User: I have a 68-residue minibinder against a bacterial PAS domain-containing protein. How does it sit?

Target: MDKPPSLGSVSTLPRRSATPASDYRRMVEAVEDYAIFMLDANGVILSWNRGAQRLKAYEADEIIGRHFSIFYPPELLARRWPEHELAVAVQVGKYEEEGWRLRKDGTRFWASVIITRIDGDQGQVLGFVKVTRDLTERQR

Starting binder: MKKKKEKKEAERIARLFRYFEDSGDPEEQRKFTRKLVRAVVGKSKRKDDKNGGGITYKELLRIFKEVD

In silico complex, binder last:
Amino acid sequence: MDKPPSLGSVSTLPRRSATPASDYRRMVEAVEDYAIFMLDANGVILSWNRGAQRLKAYEADEIIGRHFSIFYPPELLARRWPEHELAVAVQVGKYEEEGWRLRKDGTRFWASVIITRIDGDQGQVLGFVKVTRDLTERQR
Amino acid sequence: MKKKKEKKEAERIARLFRYFEDSGDPEEQRKFTRKLVRAVVGKSKRKDDKNGGGITYKELLRIFKEVD
């Protein structure tokens, strides 16, 4: 048997990661390029590492100051998915999923995404750290 | 006032991220990346903590200091 998951049309809507702790423990041990950047509390990009530049094709000076929704396909924007992800991260502390994201040239890649809330000394939300990996080869 | 303090803390962390992104030594960048990913992926074990799985400003500062 076989296969295809029925709903949510897996190719268009994000899905939650299966076992985040075990998957990311292996990623840490393997040490690969990670796309890592900081967002402020409103989702504005404050930092941009070399892994993010390689994966998403934006240079730091053209992307810092932009809203991270720029990486989302239109169907996810129509569902307010970027706002949903941040709301969950605020409520829970972390958000984890797999889903389509866009590079600068508009091409799509299947991404593993973790968004972690950054807390100030008095419990206030300072922003988020977003860690992204390209999973496109696994999706084949 | 609260917003002003939040902005200063966020700006400090953002500057540290950008500083380490500009580091010239690839091995030090990989060490930092490994440590950062482990910390931000890690789970809180405090079930009563309303912050759940977030990472604190102080924890991030410690990570940056240990790599520096």

Reply: Every structure and outcome here is computed, not measured. In the binder's first helix, Ile13 and Phe17 lie against target Met38, while Glu21 hydrogen-bonds to the target's Ser47–Asn49 loop. In the second, Leu36, Val37 and Val40 meet target Ile36, Tyr34 and Thr116, respectively. Binder Ile55, in a loop, and Tyr57, in the third helix, pair their backbones with the target's Arg117–Asp119 strand.

User: Should I order Phe17→Ile + Val40→Tyr? Does it bind better or worse?

Reply: Far worse, by prediction, with no reliable pose. Phe17 covers target Met38, Ser47 and Val129, and Val40 sits against target Thr116. Losing the ring or crowding the strand could each be responsible.

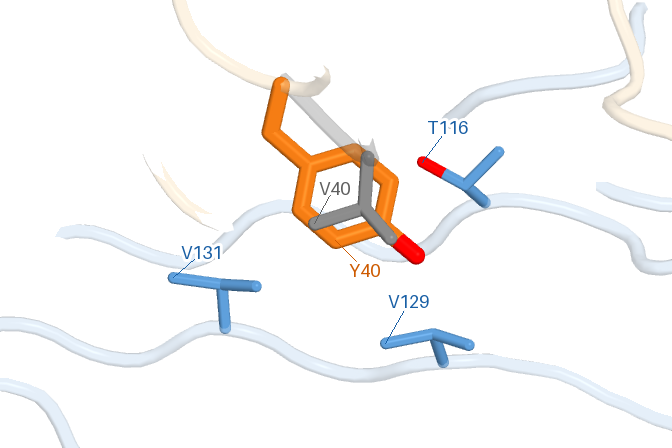
Val40→Tyr near target Thr116, Val129 and Val131, with the old side chain gray, the new orange and target residues blue. Each close-up shows one of several predicted models, with close polar atoms joined by dashes; only those that persist from model to model count as bonds in the text.

User: Is Val41→Glu + Tyr57→Leu a gain of affinity?

Reply: Yes, predicted affinity improves, and this becomes the parent sequence. In the second helix, Glu41 gives up target Tyr24, keeps Ile114 and gains a backbone hydrogen bond to Lys94. Leu57 drops target Leu126 but stays bonded to the Asp119 backbone. Neither mutation can be credited alone.

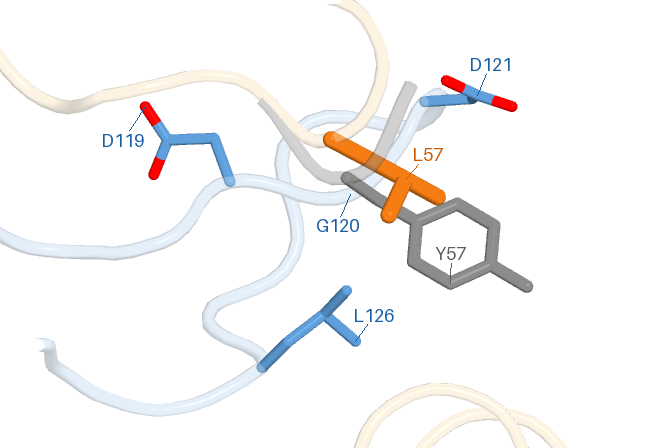
Tyr57→Leu near target Asp119, Asp121 and Leu126.

User: Does Ile13→Val + Glu21→Arg weaken or strengthen binding?

Reply: It weakens predicted binding. Val13 still reaches target Met38. Arg21 finds target Gln53 but loses glutamate's hydrogen bond to Ser47, plausibly a poor trade.

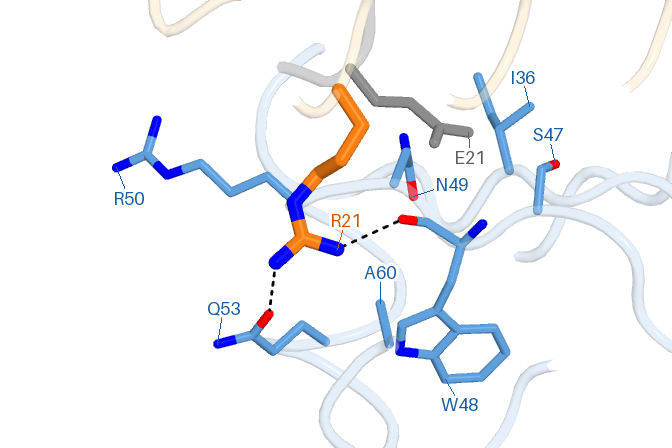
Glu21→Arg near target Ser47, Trp48, Asn49 and Gln53.

User: Is Val37→Thr + Lys50→Ile expected to enhance or reduce affinity?

Reply: It is expected to reduce it sharply, leaving no dependable pose. Loop residue Lys50 has no lasting target contact, so I suspect threonine's hydroxyl suits the ring of target Tyr34 poorly.

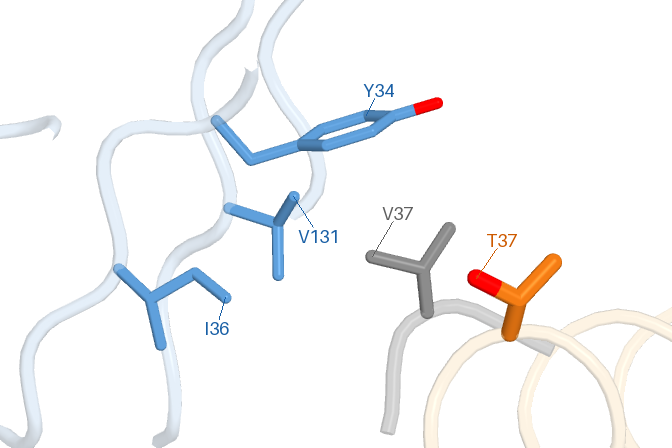
Val37→Thr, overlaid on the parent's pose, near target Tyr34, Ile36 and Val131.

User: Would Glu21→Tyr + Gly54→Tyr bind better or worse?

Reply: Much worse in the model, and the binder shifts. Tyr21 retains only target Asn49, losing glutamate's hydrogen bonds. In the loop, Tyr54 presses on target Gly93, Arg117 and Asp119, which glycine merely grazes.

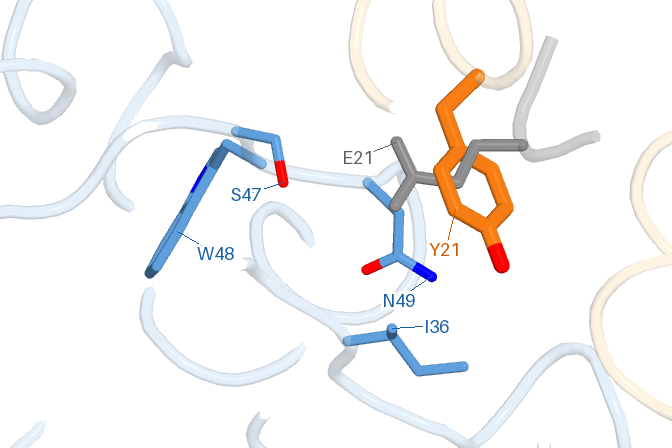
Glu21→Tyr near target Ser47, Trp48 and Asn49.

User: Does Gly54→Ser + Ile55→Trp gain affinity?

Reply: No, computed affinity falls. Ser54 adds hydrogen bonds to target Arg117 and Asp119, but Trp55 loses target Ile118 while keeping the backbone pairing. The large ring may fit less well than isoleucine.

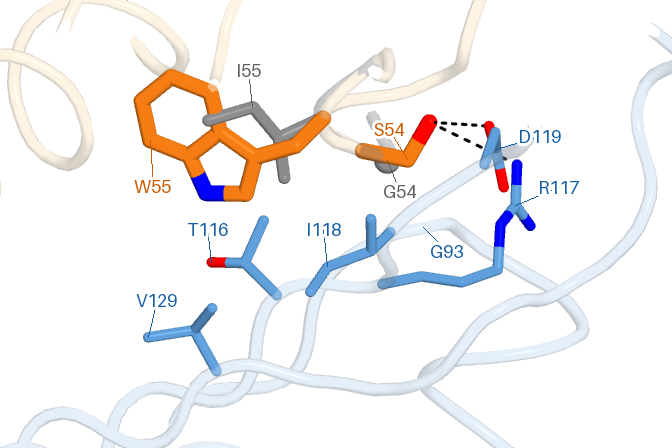
Ile55→Trp + Gly54→Ser near target Gly93 and Thr116–Asp119.

User: Does Pro26→Asn + Ile55→Ala weaken or strengthen binding?

Reply: It weakens modelled binding greatly, and no convincing pose emerges. Pro26, in the second helix, has no stable target contact. Alanine is probably too short to replace isoleucine against target Thr116 and Ile118.

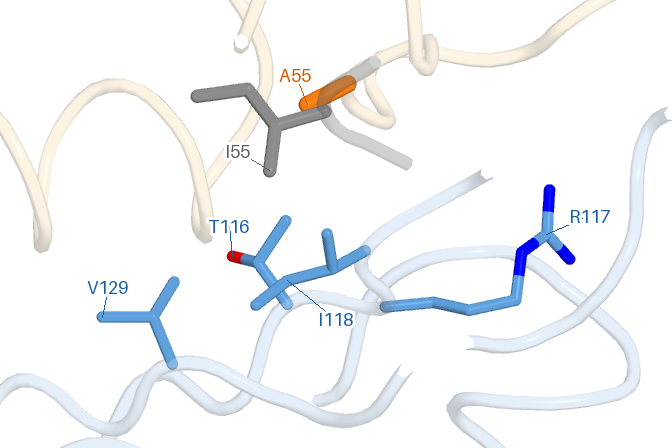
Ile55→Ala, overlaid on the parent's pose, near target Thr116, Arg117 and Ile118.

User: Should I expect Glu6→Asp + Ile55→Arg to enhance or reduce affinity?

Reply: Expect a large reduction. In the first helix, Asp6 stays beside target Gln124 and Leu126. Arg55 loses target Ile118 and brings positive charge near target Lys94, a likely repulsion. Binder Phe17 and Glu21 also lose target Ser47.

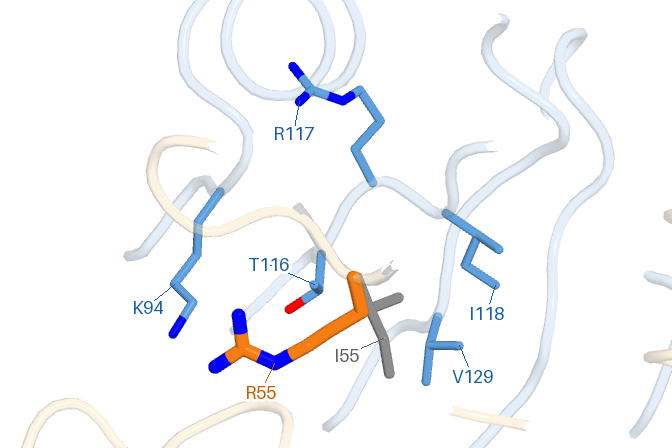
Ile55→Arg near target Lys94, Thr116 and Ile118.

User: Is Gly24→Ala + Pro26→Glu a better or worse design to order?

Reply: Better; predicted binding improves, making this the parent sequence. Loop residue Ala24 only brushes target Arg50, and Glu26 has no regular partner, so contacts don't explain it. The mutations might steady the turn into the second helix.

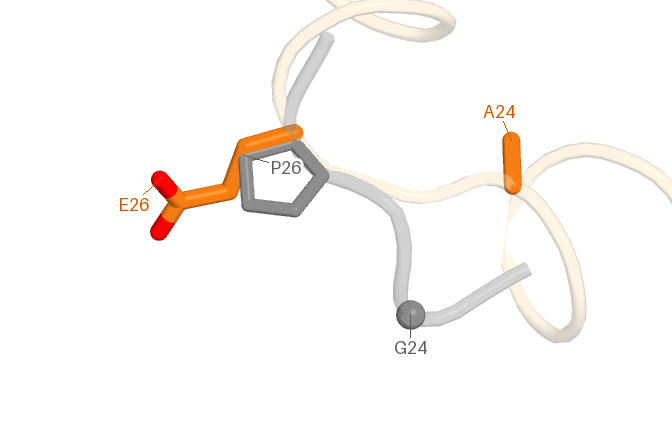
Pro26→Glu + Gly24→Ala, with the old binder overlaid on the new pose and no target residue close enough to draw.

User: Is Arg34→Glu + Val37→Ala a gain of affinity?

Reply: No, predicted affinity drops. In the second helix, Glu34 loses arginine's faint touch on target Val31. Ala37 still meets target Tyr34, presumably with less nonpolar surface than valine.

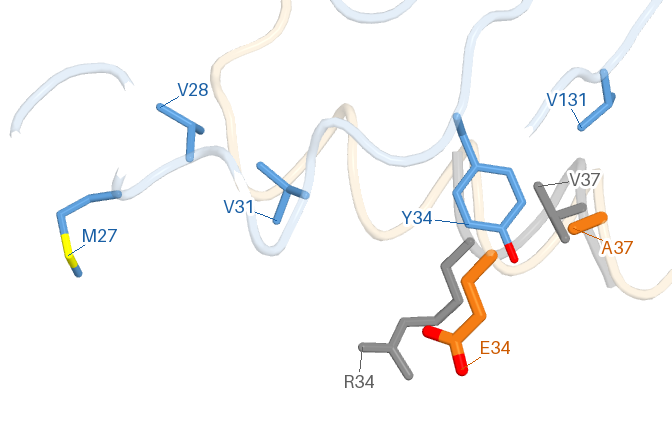
Val37→Ala + Arg34→Glu near target Val31 and Tyr34.

User: Does Arg30→Lys + Ile55→Leu weaken or strengthen binding?

Reply: Neither; computed binding is about steady, and the parent sequence stays. Lys30, in the second helix, gives up a marginal contact with target Val31. Leu55 keeps the backbone pairing but no longer rests on target Thr116 and Ile118, so a similar aliphatic residue seems tolerable without those contacts.

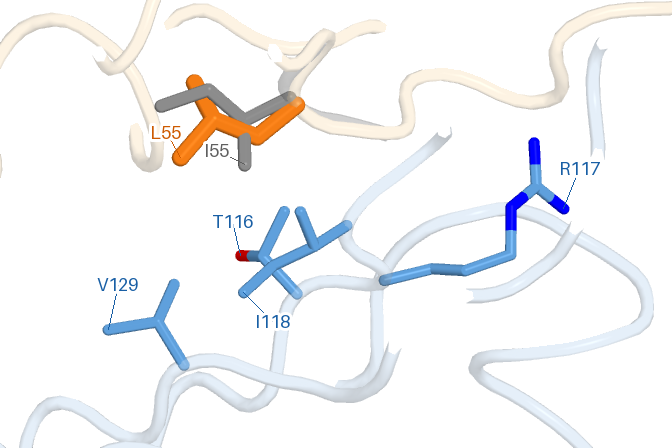
Ile55→Leu near target Thr116, Arg117 and Ile118.

User: Is Phe17→Ser + Glu21→Tyr expected to enhance or reduce affinity?

Reply: It is expected to reduce it severely, with no trustworthy pose. Serine likely leaves target Met38 uncovered, and tyrosine lacks the carboxylate that bonds to target Ser47 and Trp48.

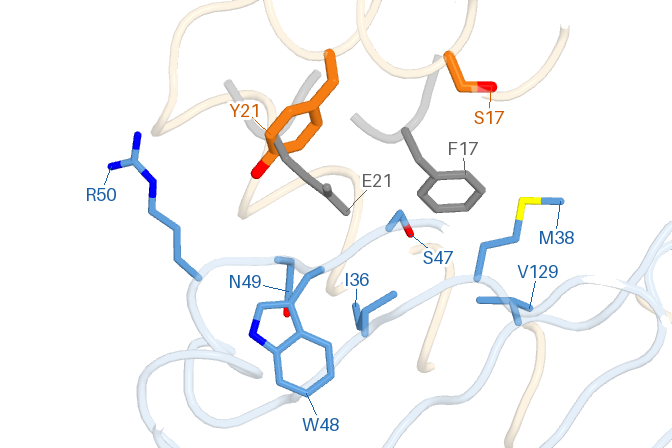
Glu21→Tyr + Phe17→Ser, overlaid on the parent's pose, near target Met38, Ser47 and Trp48.

User: Would Phe17→Tyr + Lys50→Gln bind better or worse?

Reply: Far worse, as predicted. Gln50, like lysine, has no consistent target contact. Tyr17 keeps target Met38 and Ser47 and adds Asn49, but the binder moves and its Glu21 loses its hydrogen bonds to target Ser47 and Trp48. The extra hydroxyl may crowd that loop.

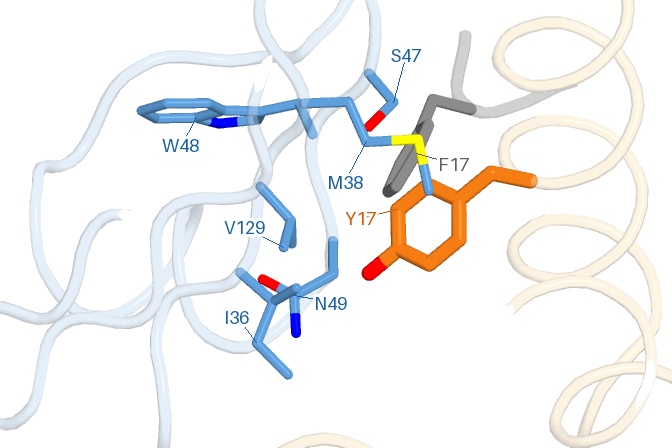
Phe17→Tyr near target Met38, Ser47 and Asn49.

User: Does Arg30→Ala + Gly54→Ala gain affinity?

Reply: No, modelled affinity is essentially unchanged, so neither is kept. Ala30 meets target Met27 instead of skimming Val31, and Ala54 settles against target Gly93 and Arg117. A methyl group apparently fits.

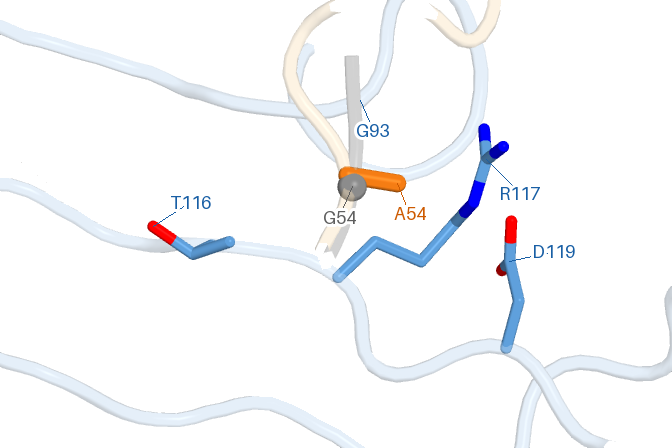
Gly54→Ala near target Gly93, Arg117 and Asp119.

User: Does Asp25→Tyr + Val40→Trp weaken or strengthen binding?

Reply: It weakens predicted binding drastically, giving no credible pose. Loop residue Asp25 has no fixed target partner, whereas Val40 nestles against target Ile114 and Thr116. As with tyrosine, an aromatic ring there probably lacks room.

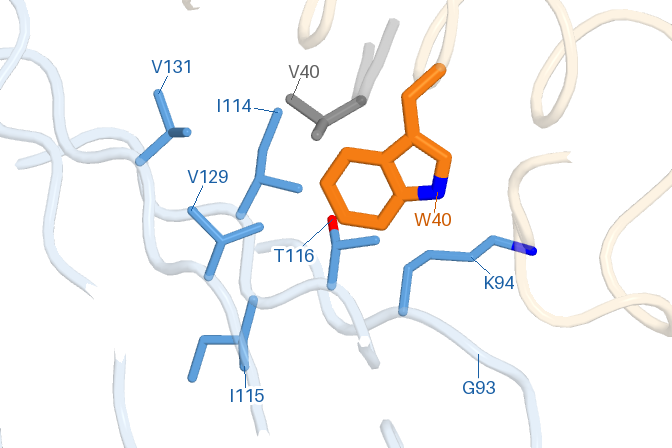
Val40→Trp, overlaid on the parent's pose, near target Lys94, Ile114 and Thr116.

User: Is Arg30→Lys + Gly54→Tyr expected to enhance or reduce affinity?

Reply: A steep reduction is expected. The binder shifts, neither new residue holds a target contact, and binder Leu60 leaves target Ile118. Lys30 is tolerated alongside Leu55, which points to tyrosine's bulk beside the paired strand.

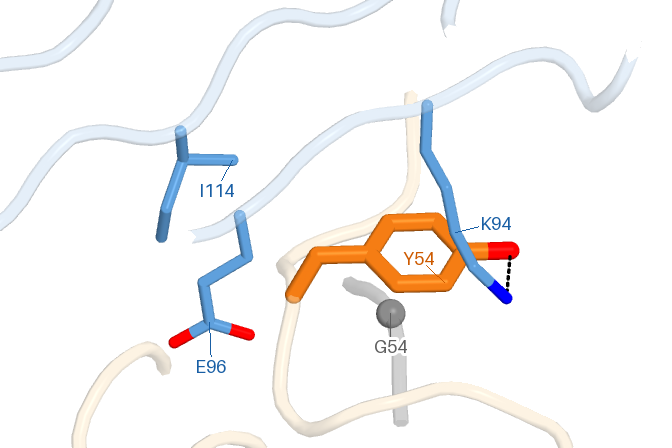
Gly54→Tyr, with the old binder overlaid on the new pose, near target Lys94, Glu96 and Ile114.

User: Would Lys43→Gly + Leu57→Gly bind better or worse?

Reply: Worse; predicted binding drops. Gly43, in the second helix, loses a glancing contact with target Lys94, and Gly57 keeps its backbone bond to target Asp119. Contacts explain little, though glycine may loosen both helices.

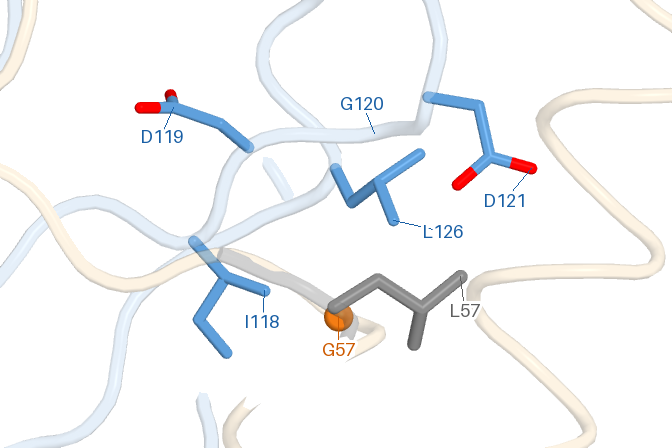
Leu57→Gly near target Ile118, Asp119 and Leu126.

User: Which design comes out best, and what does this target want?

Reply: The best carries Gly24→Ala + Pro26→Glu + Val41→Glu + Tyr57→Leu, with better predicted binding than the start and a confidently modelled interface.

Final binder: MKKKKEKKEAERIARLFRYFEDSADEEEQRKFTRKLVRAVEGKSKRKDDKNGGGITLKELLRIFKEVD

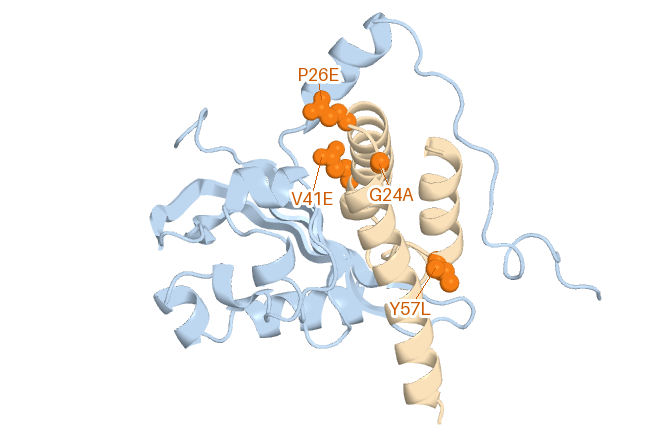
The final complex, with the target pale blue, the binder pale orange and mutated side chains as orange spheres.

Mutations come in pairs, so preferences at single positions are inferences. The predictions favor binder Phe17 over target Met38, with Glu21 hydrogen-bonding to target Ser47 and Trp48. They favor compact nonpolar valines at binder 37, against target Tyr34, and at 40, against target Ile114 and Thr116. Along the target's Arg117–Asp119 strand, they favor backbone pairing, with glycine or alanine at binder 54, isoleucine or leucine at 55, and leucine at 57.

They disfavor replacing binder Phe17 or Glu21, making 37 smaller or polar, aromatic bulk at 40, 54 or 55, alanine or positive charge at 55, and glycines at helical positions 43 and 57.